Tuning a minibinder against a TetR-like protein from Mesorhizobium

The target is a TetR-like C-terminal domain-containing protein from an unclassified Mesorhizobium, or possibly one domain of it: AGKPAIYRWWPSKAALLLEVYQRQKRVEVPDTGRLEEDLVGFLKNLFTHWRETSSGSVFRSLIAEAQSDETAAAALADYSLGRRSHTGQIIERAKARGEIPAGVDSAVVADLIASFAWRHLLTNRLDEDEAAIGKAVNYVMRGIAAPAP

The starting binder has 93 residues: SKELEKAKKELEEKFKDKLADAKDVLKAAKKNGFKDASKYFKKVLDLVVDMAEDAKDFADKMKGDPDEAESFARKIFDKFIDAVLKLEDNYFN

Predicted starting complex, target first:
Amino acid sequence: AGKPAIYRWWPSKAALLLEVYQRQKRVEVPDTGRLEEDLVGFLKNLFTHWRETSSGSVFRSLIAEAQSDETAAAALADYSLGRRSHTGQIIERAKARGEIPAGVDSAVVADLIASFAWRHLLTNRLDEDEAAIGKAVNYVMRGIAAPAP
Amino acid sequence: SKELEKAKKELEEKFKDKLADAKDVLKAAKKNGFKDASKYFKKVLDLVVDMAEDAKDFADKMKGDPDEAESFARKIFDKFIDAVLKLEDNYFN
Repeated sequence: AGKPAIYRWWPSKAALLLEVYQRQKRVEVPDTGRLEEDLVGFLKNLFTHWRETSSGSVFRSLIAEAQSDETAAAALADYSLGRRSHTGQIIERAKARGEIPAGVDSAVVADLIASFAWRHLLTNRLDEDEAAIGKAVNYVMRGIAAPAP
Repeated sequence: SKELEKAKKELEEKFKDKLADAKDVLKAAKKNGFKDASKYFKKVLDLVVDMAEDAKDFADKMKGDPDEAESFARKIFDKFIDAVLKLEDNYFN
């Protein structure tokens, strides 16, 4: 209890940044019943959120801090695993409704989607239009779709 | 104590000043649309970090009343974050 406030509140700058980020409103994930549409909508909503609030600046700074501080890197990794699981549930629902094969690795698909988003965040390309987002999602969909009848 | 109460008032003034600054920055961001908005949001983030540092400095200085000082500092910072995020919602949603 006698430790400096830095250890009790935020053991690192990244912990502060993560707390700020997690207090911001959640990004809405569409639930249209079609995976491709839901992923496109999710990416559009995420890019809008990052562009139109402080969340993009916060998350970009969090990633930067993680590159030079092991405690920060661990916090980001733990957070990212939770987000991967959450996004993976979208893919799991698509599997459950028979839209894509049961053998699809939902976590890997979630990683591909997140990787596309992080690259845009880190290179400040959050104005990506819907057609380009649609192409990226389509490539993922073609890779996980059932073989043609 | 008198020292604690004076320090609390000083932290509350920093809260008010930084919140007014954040409001001005967010207003400017809305006026200029979302083009180049990242630089305005970076300024907002800087204010949040500065407020966190002020709250920590307050708590560190008030060693004579450590639990009360820490509780007050955390409460003020939590209020600041909530206020800033509410301003963002009001201007952009």

The site includes a target loop carrying Tyr7, Arg8, Trp9 and Trp10, a helix where greasy Leu16, Leu17 and Val20 lie beside charged Glu19 and Arg23, and a stretch from Arg51 to Ser61. The binder covers it with helices 2 and 3.

Every structure and binding effect here is computed by a prediction model, not measured. Each round mutates the parent sequence, the best design so far, and only improvements are carried forward. Mutated residues are always the binder's.

Round 1. What do Leu45→Phe, Arg74→Lys and Phe92→Tyr do together? Leu45 rests on target Leu17 and Val58, Arg74 lies against target Trp9 and forms a salt bridge with Glu19, and Phe92 grazes target Glu52. Result: predicted binding is greatly reduced, with no reliable placement of the binder. The ring at 45 may crowd its neighbors, or lysine may fail to reproduce arginine's contacts.

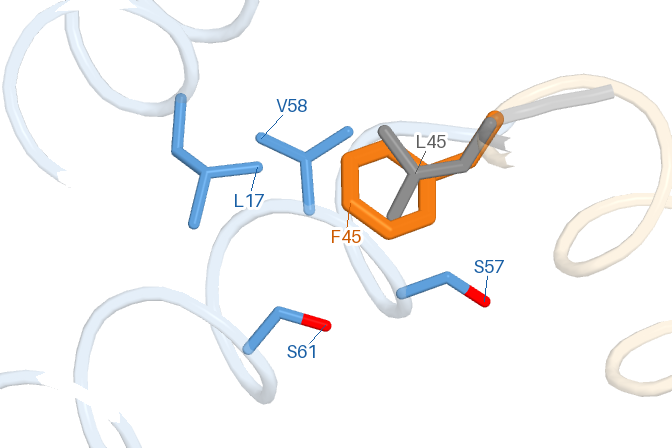
Leu45→Phe, with the old side chain gray, the new one orange, and target Leu17, Ser57, Val58 and Ser61 blue. The close-ups each come from a single predicted structure, whose polar contacts are dashed; some don't hold up in repeat predictions, and the text doesn't count them.

Round 2. How do Glu70→Lys and Glu88→Ala fare? Both sit on helix 3, where Glu70 hydrogen-bonds to target Trp9, and Glu88 to the side chain and backbone of target Ser54. Result: the calculation strongly disfavors the pair and finds no convincing complex. Alanine cannot make those side-chain bonds, and the charge reversal at 70 may add to the cost.

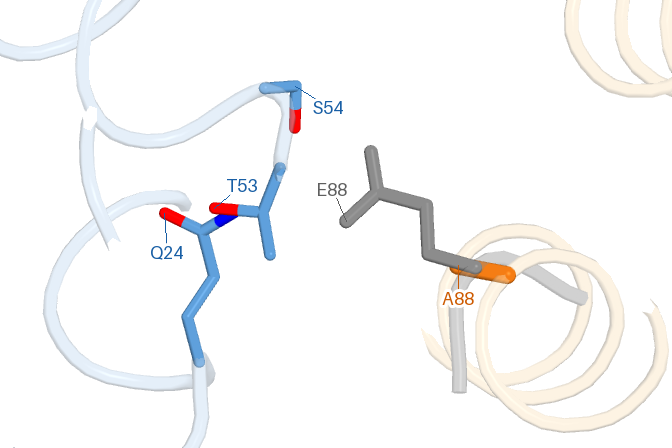
Glu88→Ala, overlaid on the parent's pose, near target Gln24, Thr53 and Ser54.

Round 3. What about Ala55→Asn with Phe92→Tyr? Ala55 has no lasting target contact, and Phe92 only brushes target Glu52. Result: predicted binding is essentially unchanged. Asn55 finds no partner, Tyr92 settles against target Glu52, and binder Glu88 loses its packing with target Thr53. The tyrosine therefore seems an unlikely culprit in round 1.

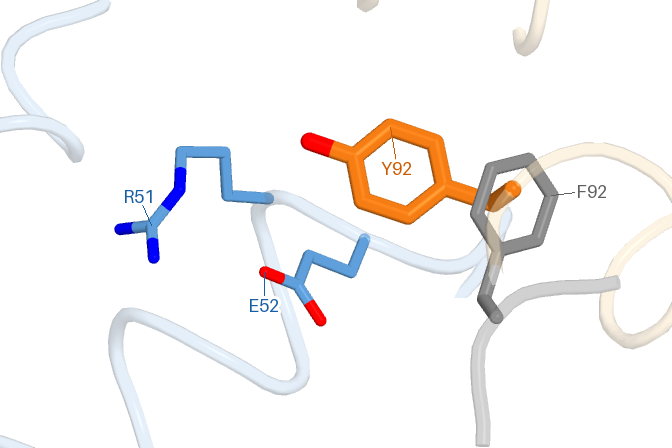
Phe92→Tyr beside target Arg51 and Glu52.

Round 4. What follows from Ser38→Thr and Arg74→Leu? Ser38 shares a backbone hydrogen bond with target Ser57, while Arg74 spans target Trp9 and Glu19. Result: the predicted effect is strongly negative, and the binder's position becomes uncertain. Leucine cannot form a salt bridge, a plausible cause, though threonine's branched side chain may also suit helix 2 poorly.

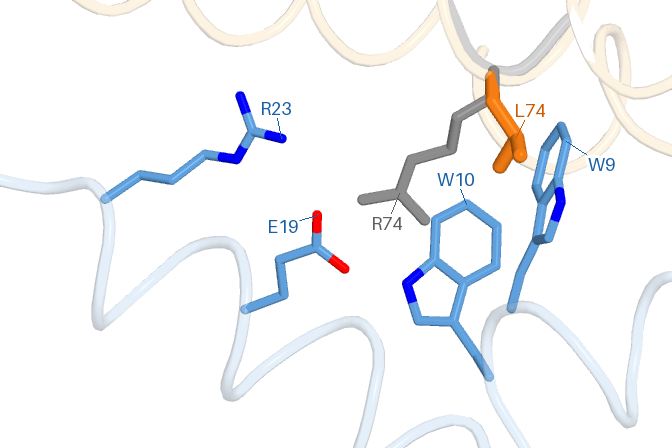
Arg74→Leu, overlaid on the parent's pose, with target Trp9, Trp10, Glu19 and Arg23.

Round 5. How does the interface respond to Lys42→Arg and Arg74→Val? Lys42 just reaches target Ser57, and Arg74 pairs with target Glu19 near the like-charged Arg23. Result: the mutations are predicted to be very harmful, leaving no dependable complex. All three replacements of Arg74 coincide with steep losses. None is tested alone, but its long, flat-tipped, positive side chain probably matters.

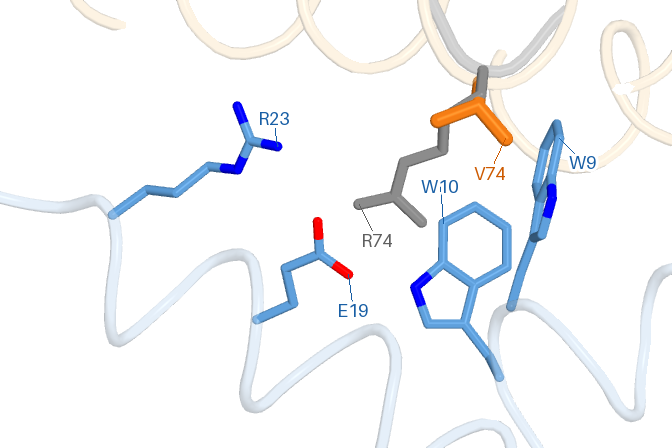
Arg74→Val, overlaid on the parent's pose, with target Trp9, Trp10, Glu19 and Arg23.

Round 6. What happens with Ala37→Glu and Phe41→Met on helix 2? Ala37 skims target Arg51, and Phe41 covers target Glu52, Thr53 and Ser54. Result: predicted binding is reduced. The binder shifts, so that Glu37 hydrogen-bonds to target Trp9 and Met41 meets target Trp9 and Trp10. This move to another part of the site suggests that the phenyl ring helps hold the original alignment, although the added charge could also be responsible.

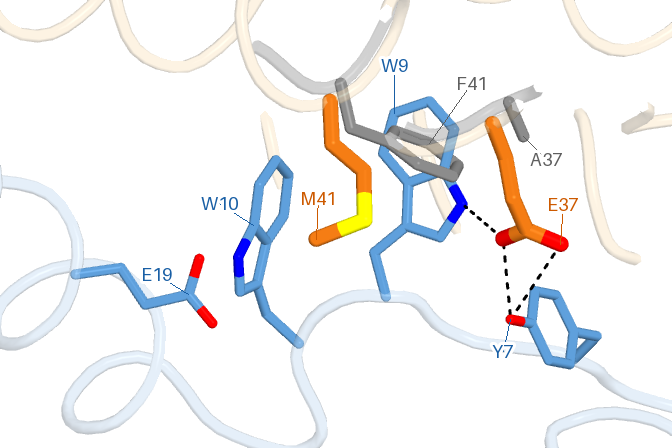
Phe41→Met and Ala37→Glu, with the old binder overlaid on the new pose, near target Tyr7, Trp9, Trp10 and Glu19.

Round 7. What comes of Phe34→Val and Phe77→Trp? Phe34 leans on target Glu52, and Phe77 on target Trp10 and Leu16. Result: predicted binding is improved, and this becomes the parent sequence. Trp77 keeps both contacts, reaches target Val20 and hydrogen-bonds to target Glu19, while Val34 only grazes target Arg51. Binder Ile81 also gains target Val20, though binder Ser38 loses its backbone bond. A larger ring bearing a hydrogen-bond donor plausibly suits this partly greasy, partly charged patch, but Val34 may share the credit.

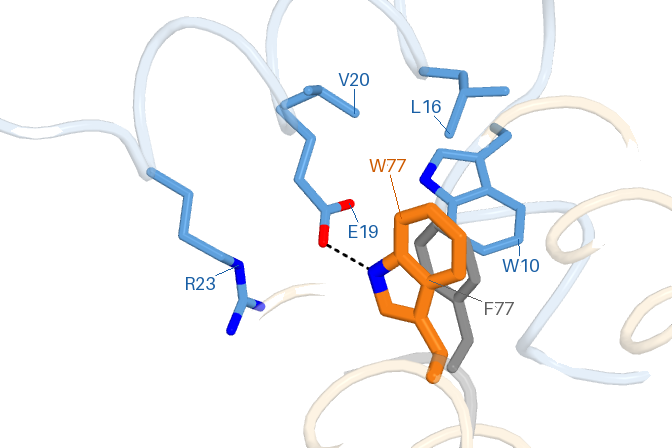
Phe77→Trp among target Trp10, Leu16, Glu19, Val20 and Arg23.

Round 8. Where do Lys56→Gln and Ile81→Leu lead? Lys56 touches target Ile6, and Ile81 sits on target Val20 and Arg23. Result: the pair is favored by the calculation and joins the parent sequence. Leu81 keeps the same partners, while Gln56 lies along target Tyr7, Arg8 and Trp9 and hydrogen-bonds to the Arg8 backbone. Binder Asp60 gains a salt bridge to that arginine, and binder Ala55 and Trp77 meet target Trp9. Closer engagement of the loop seems to outweigh packing lost at target Ile6 and Leu16, though neither mutation is isolated.

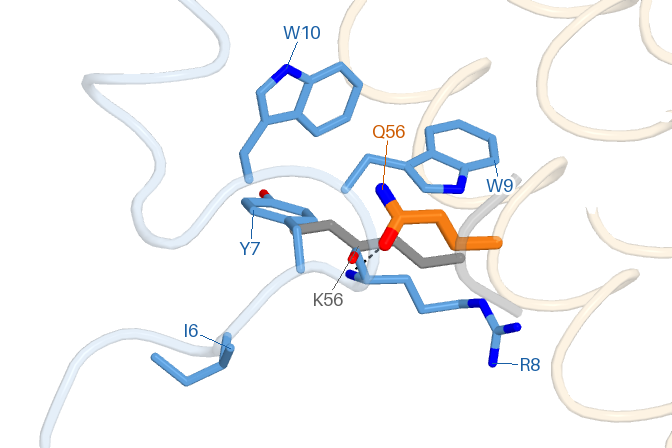
Lys56→Gln along the target loop from Ile6 to Trp10.

Round 9. What is the effect of Lys42→Trp and Ala55→Lys? Lys42 now shares a backbone hydrogen bond with target Ser57, and Ala55 abuts target Trp9. Result: predicted binding is sharply reduced, and no trustworthy arrangement emerges. Either larger side chain may be hard to fit. Position 55 accepts asparagine in round 3, but that is before it touches the loop.

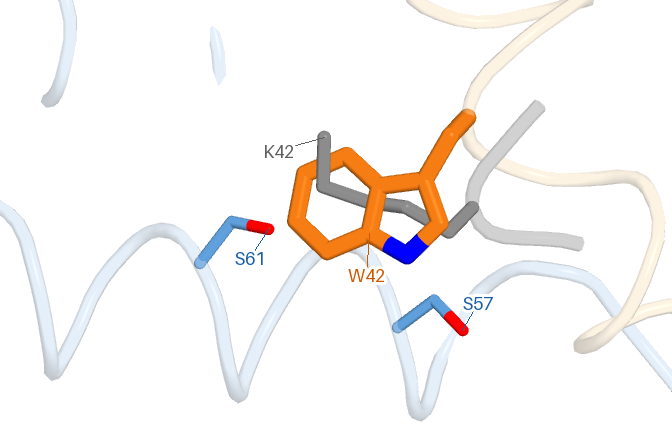
Lys42→Trp near target Ser57 and Ser61.

Round 10. How do Leu45→Ser and Glu53→Asp compare with the parent sequence? Leu45 contacts target Leu17 and Val58, and Glu53 lightly touches target Tyr7. Result: they are predicted to be harmless but bring no clear gain, so they are not kept. Ser45 hydrogen-bonds to target Ser57 and Asp53 to target Tyr7, perhaps offsetting the lost hydrophobic packing.

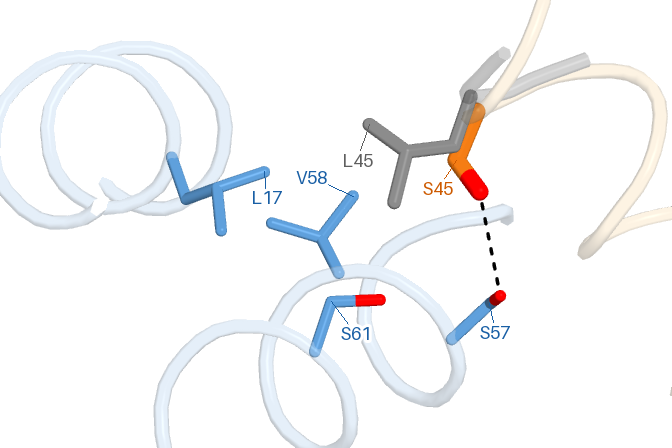
Leu45→Ser with target Leu17, Ser57, Val58 and Ser61.

Round 11. What do Ala59→Gly and Ala73→Ile bring? Ala59 brushes target Arg8, and Ala73 rests on target Trp9. Result: the predicted effect is negative. Ile73 still touches that tryptophan, but Gly59 has no stable partner, binder Ala55 leaves target Trp9, and binder Gln56 loses its hold on target Arg8. Bulk at 73 may nudge the loop away, or glycine may loosen helix 2.

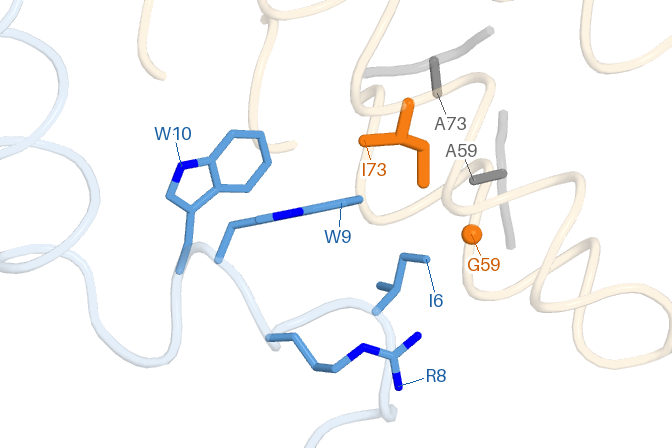
Ala73→Ile and Ala59→Gly around target Ile6, Arg8, Trp9 and Trp10.

Round 12. What if Gln56→Glu, Ala73→Gln and Asp78→Val come together? Gln56 bonds to the backbone of target Arg8, Ala73 touches target Trp9, and Asp78 forms a salt bridge with target Arg23 near the like-charged Glu19. Result: the trio is heavily disfavored by the calculation, with no credible binding mode. Possible causes include losing glutamine's hydrogen-bond donor, crowding the loop and removing the salt bridge.

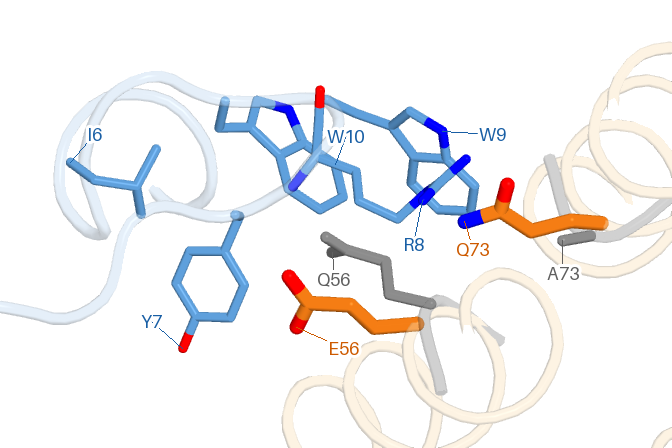
Gln56→Glu and Ala73→Gln, overlaid on the parent's pose, beside target Ile6 through Trp10.

Round 13. How does helix 3 take Asp78→Tyr and Glu88→Lys? Asp78 pairs with target Arg23, and Glu88 hydrogen-bonds to target Ser54. Result: predicted binding is far weaker, and the binder cannot be placed with confidence. Together with rounds 2 and 12, this suggests that both acidic residues are useful, although neither is changed alone.

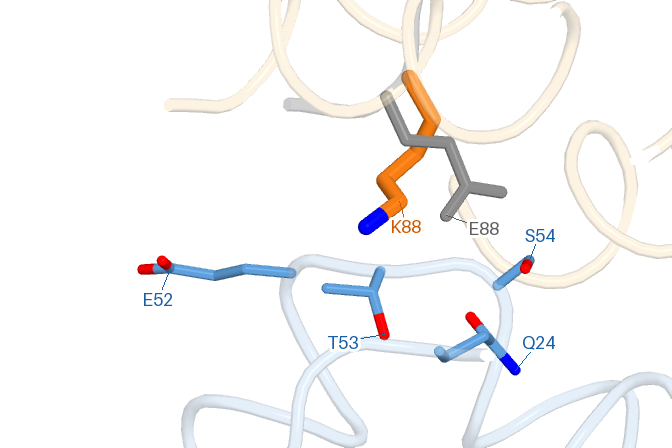
Glu88→Lys near target Gln24, Glu52, Thr53 and Ser54.

Round 14. What happens with Ser38→Arg, Val48→Ile and Ala73→Gly? Ser38 makes faint contact with target Ser57, Arg60 and Asn124, Val48 just reaches target Val20, and Ala73 lies on target Trp9. Result: the predicted effect is positive, and all three enter the parent sequence. Arg38 rests against target Asn124 and, despite the like charge, Arg60. Ile48 now meets target Val20 fully. Gly73 only skims target Trp9, which gains binder Ala59 as a neighbor while losing binder Gln56 and Trp77. The longer side chains may fill gaps while glycine gives the loop room, but their shares cannot be separated.

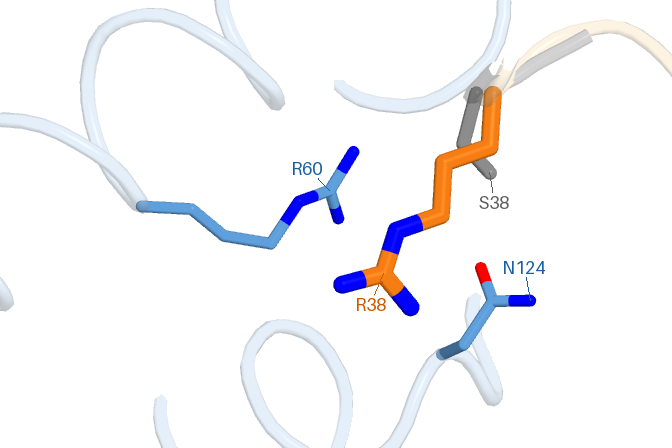
Ser38→Arg beside target Arg60 and Asn124.

Round 15. What about Lys42→Gln, Pro66→Glu and Glu70→Ser? Lys42 has its backbone bond with target Ser57, Pro66 has no regular target partner, and Glu70 now forms a salt bridge with target Arg8 while touching Trp9. Result: predicted binding is about the same, and the parent sequence stays. Gln42 preserves the backbone bond and Glu66 remains unengaged. Ser70 hydrogen-bonds to target Trp9, possibly compensating for the lost bridge.

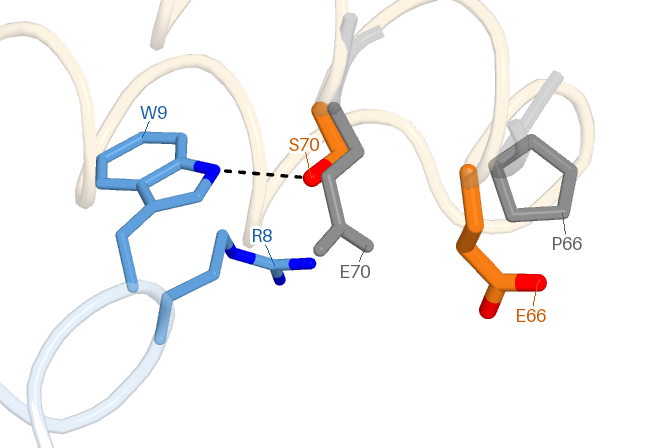
Glu70→Ser and Pro66→Glu, shown with target Arg8 and Trp9.

Round 16. How does Glu70→Ser fare alongside Val34→Leu? Glu70 engages target Arg8 and Trp9, and Val34 sits against target Arg51. Result: the predicted effect is neutral, so neither is kept. Leu34 contacts target Glu52 instead, and Ser70 again hydrogen-bonds to target Trp9. Both positions appear able to trade one contact for another.

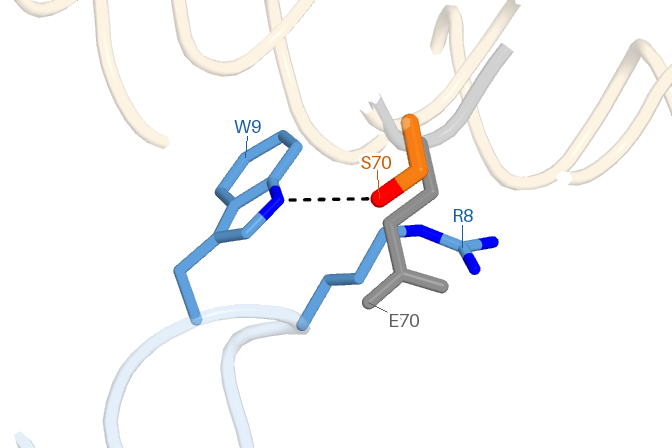
Glu70→Ser next to target Arg8 and Trp9.

The best design comes from round 14 and carries Phe34→Val, Ser38→Arg, Val48→Ile, Lys56→Gln, Ala73→Gly, Phe77→Trp and Ile81→Leu. Its interface is modelled with confidence, and its predicted binding is much improved over the start: SKELEKAKKELEEKFKDKLADAKDVLKAAKKNGVKDARKYFKKVLDLIVDMAEDAQDFADKMKGDPDEAESFGRKIWDKFLDAVLKLEDNYFN

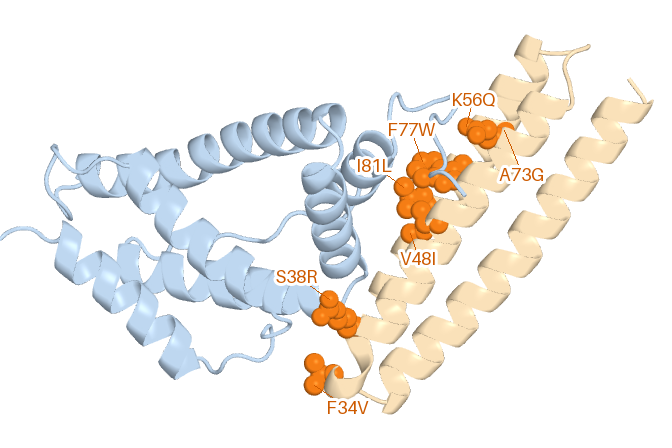
The final complex, with the target pale blue, the binder pale orange and the side chains that differ from the start as orange spheres.

What does this target want? The mutations come in groups, so preferences at single positions are inferences. At the center, the predictions favor hydrophobic cover: binder Trp77 across target Trp10, Leu16 and Val20, with binder Ile48 and Leu81 also closing on that valine. To one side, an aromatic ring at binder position 41 covers target Glu52 to Ser54.

Around this core they favor matched polar partners: binder Arg74 for target Glu19, binder Asp78 for target Arg23, and binder Glu88 for target Ser54. Binder Asp60, Asp82 and Asp89 add salt bridges whose importance is untested. At the target loop, the favored binder offers glutamine at 56 for a backbone hydrogen bond, alanines at 55 and 59, and a very small residue at 73.

Binder positions 34, 45, 66 and 70 tolerate some variation. The predictions disfavor designs that replace binder Phe41, Arg74, Asp78 or Glu88, put large rings at 42 or 45, or add bulk at 55 or 73 against target Trp9.